Scientist: The surface our antibody covers is a patch of strands, loops and a helix edge on a LytTr DNA-binding domain-containing protein from Arcicella.

The target sequence, possibly just one domain, is MNLQPLRPAPFGNFTVKVINLLGKKYLLVPDQAKMRRVLLKDIVRLEGVRNYTLIHLTNGEVMISSRTLKVYDYVLEGADFLRIHKAHLINMKCLHRYEAEGMFAVMQNKDKISISRRKRKDFQDRIAIK

The starting Fv is VH: QVQLQQSGAELSKPGASVKMSCKASGYTFDNVGIHWIKQRPGQGLEWIGYIVPEVGDTEYNQNFKDKATLTADKSSSTAYMELSSLTSEDSAVYYCARDTITGFYWGQGTTLTVSS VL: DIQLTQSPSSLAVSAGDNVTMSCKSSQSVLHKTLRRNFLAWYQQKPGQSPKLLIYWASNRHSGVPDRFTGSGSGTDFTLTISRVQVEDLAIYYCHQFLSTDTFGGGTKLEIK

The predicted pose of the binder on its target:
């Protein structure tokens, strides 16, 4: 088995990172007292709360990570995730539709996520390419 | 098992600056924001701001933007607060606190006395 | 900013009494995703730093006696201390941490 972890960001001893294992990509995150591997495809969105991040999974579970959303922005750079609000990072593969009235991203789990004014252009450009 | 150990009491003159420290102990994944709170004698609690040592991000109460500067040293797990242009209004106990999703866990406080 | 108003500002009771104090916020402190009120209560004994008593409005922190009860939701919150003991002499503060951080003015509890 050839594991080639991404280079960790300069964040202390323990690093949130994306790993590739048997052709699948996982996010390696702290979950309370231990590390947990989470398939990227199983992440609907990430939500900032104070300096914590809520990781919303496709099965309805919400994980609580003691890392800020900015850390995940960096770690998930180059993956198909998009920051659409200061508190919201969404998986573009889990986007169901854009509601232009009210400026919401509607996720596959039916969550409606506000798109901030500064992020609207980037979001619209991203969905137009598809 | 994360504890916050603050530096000792300070006696300063008006117009000077002072820098106090807040050392976190423990090796954990929970390196989250360190907040600073002011309490004048017989008064309530006043939030100054926070720093996230892992990434260096800060936020300040507007009333303290020109008074306090928050920094951190990740290698020593220590946060610092510098107070500038001291006046008697700055005499207080200053607490650091660990930010959690369930509220604050407080250090023991540092007493600052500013007298001429 | 979310303002917190505590009442009363002080009270004095005999050991064994039950006491109730109030914290009202200018806006809801409920976090919609977590379904938790981001409101905490702290006890500050003379000469000590504040200590966490209650988080999420009603959850006792580890080691806090069950005579301390937090209740309320949204904007109206209450701390109740049953069978008050001499060591409960302190100032009690509420704290909202939904949007920035604000504290109530405190309620000073004295034991006769």
């Amino acid at each position: 088995m050839n594991l080639q972890p991404l280079r960790p960001a300069p964040f202390g001893n323990f690093t949130v990172k994306v790993i590739n294992l048997l052709g699948k990509k996982y996010l390696l995150v702290p979950d309370q007292a231990k590390m947990r591997r989470v398939l990227l495809k199983d992440i609907v969105r990430l939500e900032g709360v104070r300096n914590y991040t809520l990781i919303h999974l496709t099965n309805g579970e919400v994980m609580i990570s003691s890392r800020t959303l900015k850390v995940y922005d960096y770690v998930l750079e180059g993956a198909d995730f998009l920051r659409i609000h200061k508190a919201h990072l969404i998986n573009m593969k889990c986007l169901h539709r854009y509601e232009a009235e009210g400026m919401f991203a509607v996720m596959q789990n039916k969550d409606k996520i506000s798109i901030s004014r500064r992020k609207r252009k980037d979001f619209q450009d991203r969905i137009a390419i598809k | 098992q994360v504890q916050l150990q603050q530096s000792g009491a300070e006696l300063s003159k008006p117009g000077a600056s002072v820098k106090m420290s807040c050392k976190a102990s423990g090796y954990t994944f929970d390196n989250v924001g360190i907040h600073w709170i002011k309490q004048r004698p017989g008064q309530g609690l006043e939030w100054i701001g926070y720093i996230v040592p892992e990434v260096g991000d800060t936020e300040y109460n507007q009333n303290f933007k020109d008074k306090a500067t928050l920094t951190a040293d990740k290698s020593s797990s220590t946060a610092y607060m510098e107070l500038s242009s001291l006046t008697s209004e700055d005499s207080a106990v200053y607490y650091c606190a660990r930010d959690t999703i369930t509220g604050f866990y407080w250090g023991q406080g540092t007493t600052l006395t500013v007298s001429s | 900013d979310i303002q917190l108003t505590q009442s009363p500002s002080s009270l004095a009771v005999s050991a064994g009494d039950n006491v109730t104090m109030s914290c009202k916020s200018s806006q809801s402190v409920l976090h919609k995703t977590l379904r938790r009120n981001f409101l905490a209560w702290y006890q500050q004994k003379p000469g000590q730093s504040p200590k966490l008593l209650i988080y999420w409005a009603s959850n006792r922190h580890s080691g806090v006696p069950d005579r301390f009860t937090g209740s309320g939701s949204g904007t109206d919150f209450t701390l109740t201390i049953s069978r008050v003991q001499v060591e409960d002499l302190a100032i009690y503060y509420c704290h909202q941490f939904l949007s920035t951080d604000t504290f109530g003015g405190g309620t000073k509890l004295e034991i006769k």

Colleague: Numbering is sequential along each chain; H: and L: mark the antibody's heavy and light chains, and target residues have no prefix. All structures and outcomes here are computed, so real binding may differ. Each mutant is compared with the template, the best design so far.

Scientist: What does H:Thr100Ser do? That CDR-H3 threonine only grazes Tyr52.

Colleague: It is expected to help, and becomes the template. Serine brushes Arg50, Asn51 and Tyr52. Losing a methyl may let the loop settle, though such light contacts explain little.

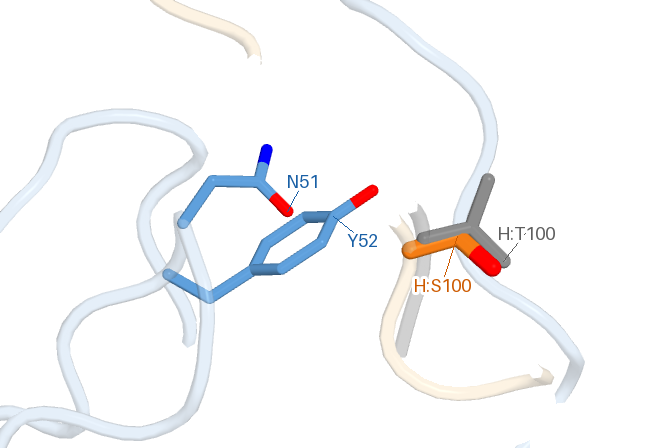
H:Thr100Ser near Asn51 and Tyr52, with the old binder overlaid on the new pose, the old side chain gray, the new one orange and target residues blue. These views use one predicted model apiece and draw its polar contacts as dashes; the description keeps to bonds found in a majority of the models.

Scientist: And H:Asn31Tyr + H:Gly33Ser, in CDR-H1? The asparagine rests against Arg67, and the glycine hardly reaches Asn51.

Colleague: The pair is expected to help, so both join the template. Tyrosine packs against Ala9 and Arg67 and hydrogen-bonds to the arginine, while serine still only skims Asn51. The ring plausibly bridges two target loops, but the credit is shared.

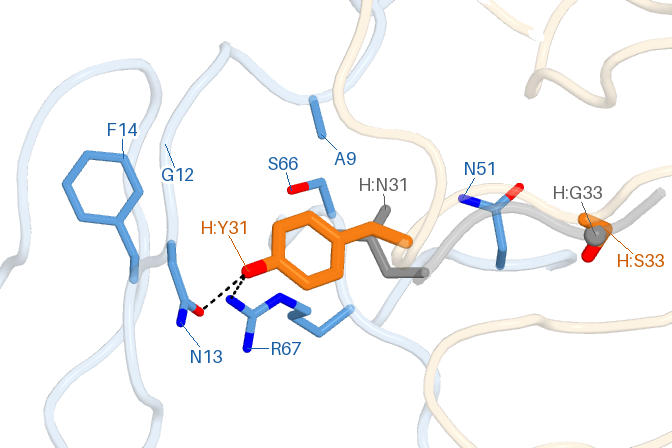
H:Asn31Tyr + H:Gly33Ser with Ala9, Asn51 and Arg67.

Scientist: What about H:Tyr31Asp + H:Asp99Asn? The tyrosine has those Ala9 and Arg67 contacts, and H:Asp99 in CDR-H3 makes a salt bridge with Arg50.

Colleague: Together they are expected to hurt. In a different pose, H:Asp31 pairs with Arg67 and hydrogen-bonds to Thr15 and the Val16 backbone, while H:Asn99 bonds to Tyr52. These apparently don't repay losing the ring and the Arg50 bridge.

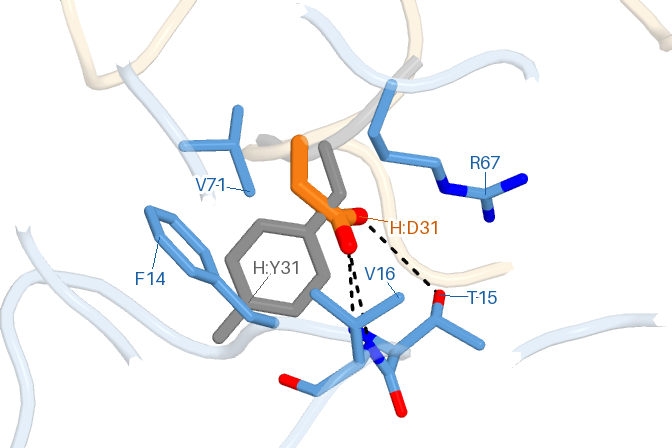
H:Tyr31Asp with Thr15, Val16 and Arg67, the old binder overlaid on the new pose.

Scientist: Suppose we take H:Val55Leu + H:Asp99Asn. The CDR-H2 valine just brushes Lys70 and Val71, and the aspartate holds Arg50.

Colleague: That is also expected to hurt. The antibody sits differently, with leucine against Lys70, Val71 and Tyr74, and asparagine on Tyr52. I suspect the missing charge, but can't judge leucine separately.

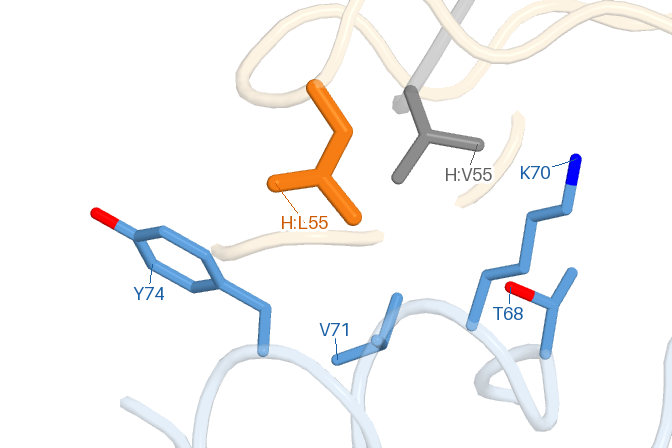
H:Val55Leu beside Thr68, Lys70, Val71 and Tyr74.

Scientist: In CDR-L3, the backbone of L:Phe97 hydrogen-bonds to Arg50. How does L:Phe97Asp fare?

Colleague: It is expected to hurt badly, and no reliable pose emerges. An acid near arginine sounds attractive, but the ring may support the loop, and another charge could crowd H:Asp99 and L:Asp101, which already pair with Arg50.

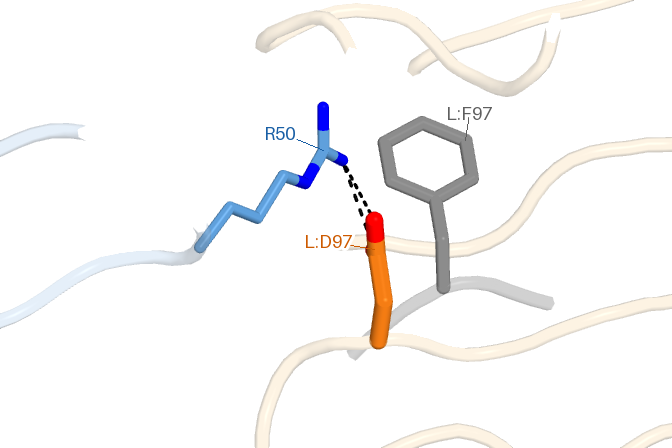
L:Phe97Asp with Arg50.

Scientist: And H:Phe29Asn? In the template, this CDR-H1 residue has no consistent target contact.

Colleague: The prediction is that it hurts greatly. The pose shifts and asparagine's backbone bonds to Ser66. Despite new packing elsewhere, H:Tyr31 stops packing on Ala9 and Arg67, and H:Thr28 loses its bond to the Pro10 backbone. Phenylalanine may help shape the loop.

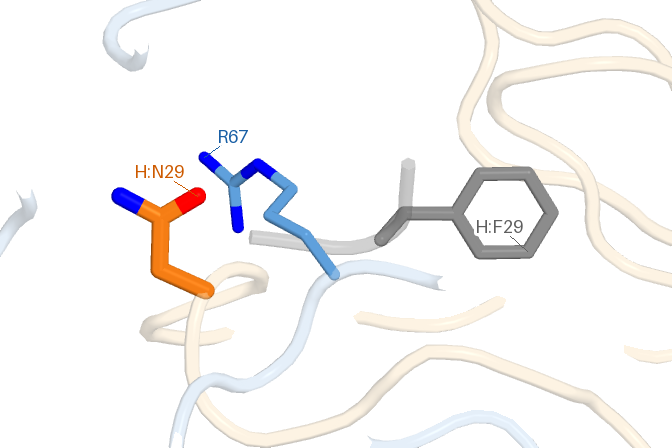
H:Phe29Asn near Arg67, the old binder overlaid on the new pose.

Scientist: What if H:Asp99Asn comes alone, replacing that partner of Arg50?

Colleague: Alone, it is expected to hurt. The pose changes, leaving asparagine in faint contact with Asn51, Tyr52 and Ser66. Since the amide is nearly the same size, charge is probably what anchors this position.

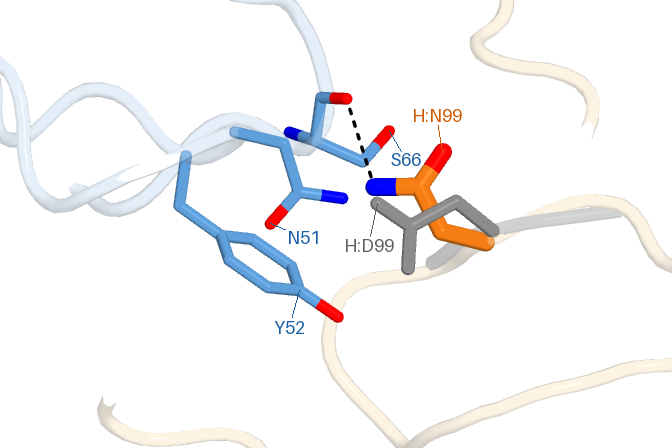
H:Asp99Asn with Asn51, Tyr52 and Ser66, the old binder overlaid on the new pose.

Scientist: How about H:Tyr31Ala, where the ring lies against Ala9 and Arg67?

Colleague: We should expect it to hurt. Alanine scarcely reaches Ser66 and Arg67. The H:Thr28 bond to Pro10 goes too, as does H:Ile101 packing on Leu6, suggesting that tyrosine helps hold the target's N-terminal stretch.

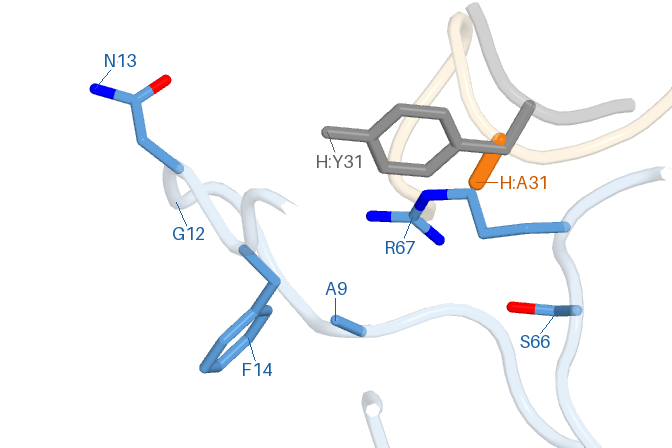
H:Tyr31Ala with Ala9, Ser66 and Arg67.

Scientist: Then H:Tyr31Asp by itself, putting an acid where tyrosine meets Ala9 and Arg67?

Colleague: It is expected to hurt severely, more than it does alongside H:Asp99Asn. A salt bridge to Arg67 forms, but the ring's packing disappears, along with contacts to Pro10 and Pro5 elsewhere. Charge seems a poor substitute for aromatic surface here.

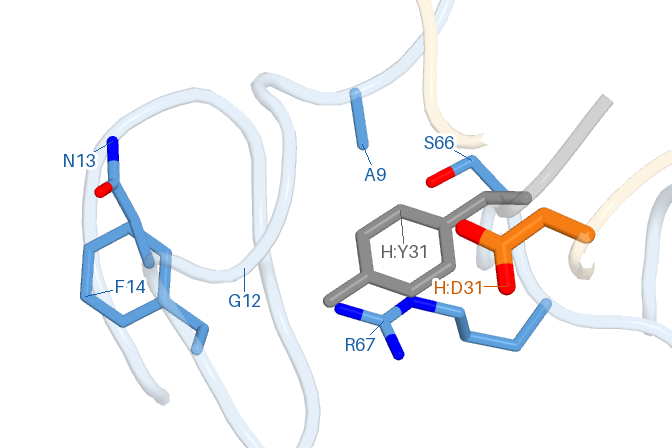
H:Tyr31Asp with Ala9, Asn13 and Arg67.

Scientist: What of L:Thr100Leu? This CDR-L3 residue bonds to Arg50 through its backbone.

Colleague: No real change is expected, so threonine stays. Leucine keeps that bond, which presumably depends little on the side chain.

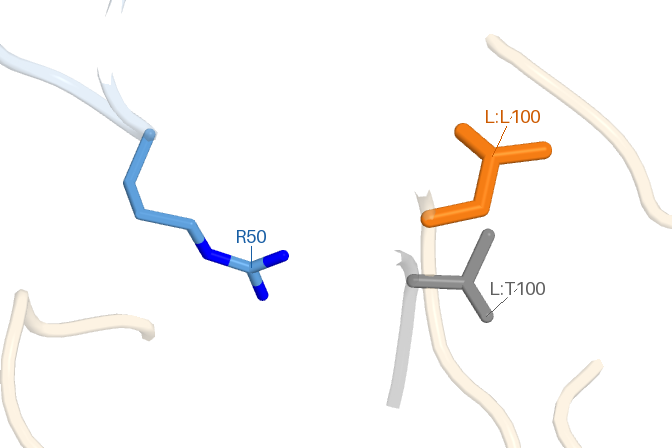
L:Thr100Leu with Arg50.

Scientist: Consider H:Phe29Asn + H:Ile101Leu. The phenylalanine has no lasting contact, while the CDR-H3 isoleucine lies against Leu6, Val49 and Tyr52.

Colleague: The expected effect is neutral, and the template stands. In a shifted pose, asparagine hydrogen-bonds to Gln32, Ser66 and Arg67, and leucine packs only on Tyr52. Given how costly H:Phe29Asn is alone, leucine appears to compensate, though the contacts don't show how.

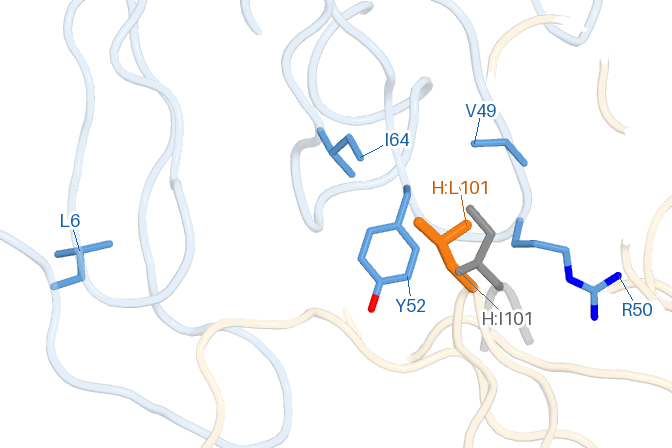
H:Ile101Leu with Leu6, Val49, Arg50 and Tyr52.

Scientist: And H:Val52Leu + L:Trp56Tyr? The CDR-H2 valine grazes Thr68, and the CDR-L2 tryptophan covers Leu3, Gln4 and Pro5.

Colleague: They are expected to make little difference, and neither is kept. Leucine packs against Asn51 and Thr68, while the smaller ring only skims Leu3. A gain and a loss may cancel.

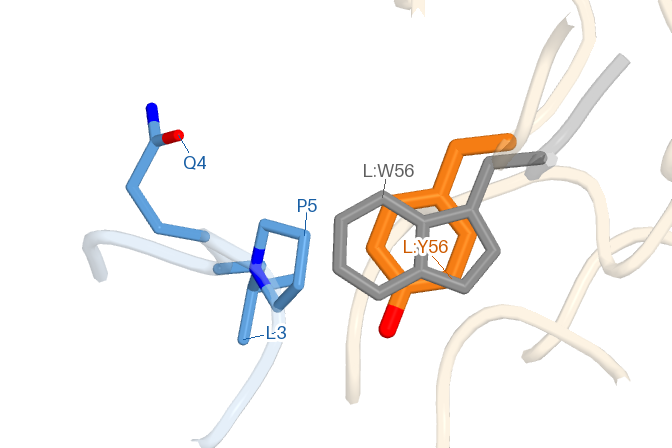
L:Trp56Tyr with Leu3, Gln4 and Pro5.

Scientist: What happens with H:Tyr31Leu + H:Asp99Tyr, replacing the ring on Ala9 and Arg67 and the acid on Arg50?

Colleague: This mutant is expected to hurt. The pose shifts, and leucine finds no stable contact. The new tyrosine packs on Arg50, Asn51 and Tyr52 but cannot form a salt bridge. Either mutation could be responsible.

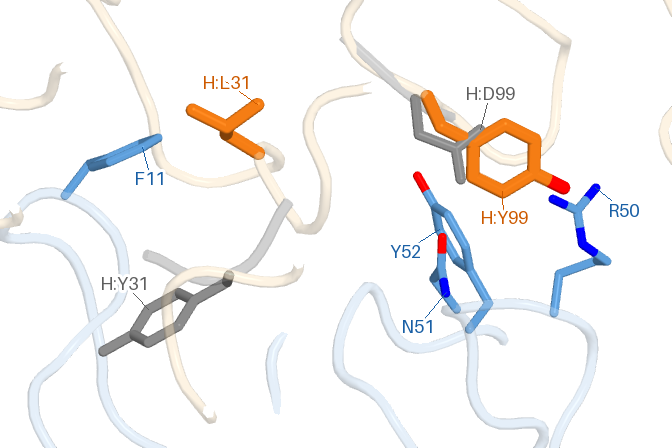
H:Tyr31Leu + H:Asp99Tyr with Arg50, Asn51 and Tyr52, the old binder overlaid on the new pose.

Scientist: In CDR-L1, L:Thr33 hydrogen-bonds to Glu47 and packs against Leu54. What does L:Thr33Ile do?

Colleague: Isoleucine is expected to hurt. It keeps the Leu54 contact but has no hydroxyl for Glu47, the likely cost. The salt bridge between H:Asp57 and Lys70 also disappears.

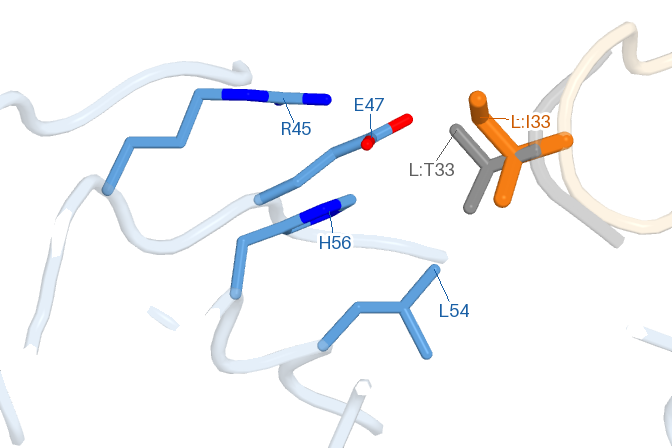
L:Thr33Ile with Arg45, Glu47, Leu54 and His56.

Scientist: And H:Asp99Pro, at the salt bridge to Arg50?

Colleague: Proline there is expected to hurt. It rests on Asn51 in another pose. It may constrain the loop, but the lost charge is what all the replacements here share.

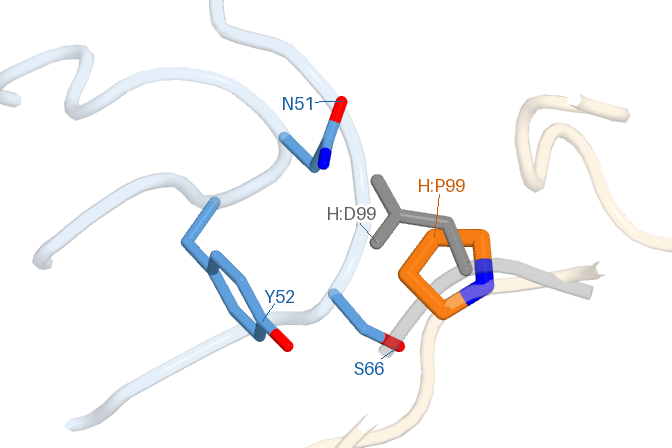
H:Asp99Pro with Asn51, Tyr52 and Ser66, the old binder overlaid on the new pose.

Scientist: What about H:Ile101Leu alone, where isoleucine touches Leu6, Val49 and Tyr52?

Colleague: It is expected to help, and enters the template. Leucine keeps all three contacts and adds packing on Arg50. Branching farther from the backbone probably fits this largely hydrophobic spot better.

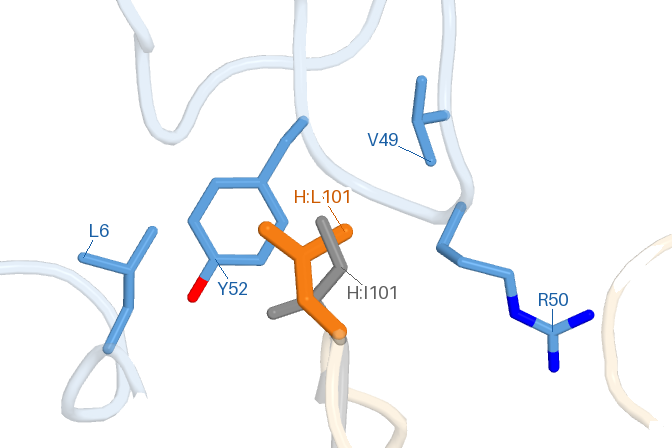
H:Ile101Leu with Leu6, Val49, Arg50 and Tyr52.

Scientist: Which design comes out best overall?

Colleague: The one carrying H:Asn31Tyr + H:Gly33Ser + H:Thr100Ser + H:Ile101Leu, which is predicted to be far better than the start and has a confidently modelled interface.

Its sequence is VH: QVQLQQSGAELSKPGASVKMSCKASGYTFDYVSIHWIKQRPGQGLEWIGYIVPEVGDTEYNQNFKDKATLTADKSSSTAYMELSSLTSEDSAVYYCARDSLTGFYWGQGTTLTVSS VL: DIQLTQSPSSLAVSAGDNVTMSCKSSQSVLHKTLRRNFLAWYQQKPGQSPKLLIYWASNRHSGVPDRFTGSGSGTDFTLTISRVQVEDLAIYYCHQFLSTDTFGGGTKLEIK

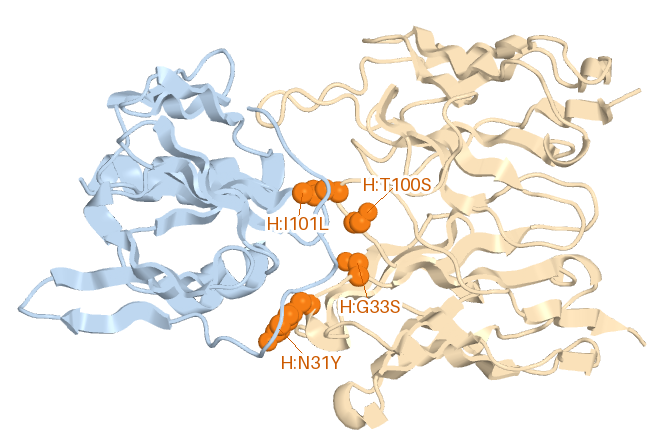
The whole final complex, with the target pale blue, the binder pale orange and side chains that differ from the start as orange spheres.

Scientist: So what does this target want from a binder?

Colleague: The predictions favor surrounding Arg50 with acids at H:99 and L:101, backbone hydrogen bonds from L:97 and L:100, and packing from L:Phe97. Beside it, they prefer leucine at H:101 against Leu6, Val49 and Tyr52, and a small serine at H:100. They favor tyrosine at H:31 against Ala9 and Arg67, its hydrogen bond going to Asn13 in the final model, and a hydroxyl at L:33 for Glu47.

That model also pairs H:Glu54, H:Asp57 and H:Glu59 with Arg67, Lys70 and Lys86, and lays L:Leu34 and L:Trp56 on the N-terminal stretch, though no mutant isolates their contributions. The predictions argue against neutralizing H:Asp99, trading the rings at H:31 or L:97 for acids, and treating H:Phe29 as dispensable just because it makes no steady contact with the target.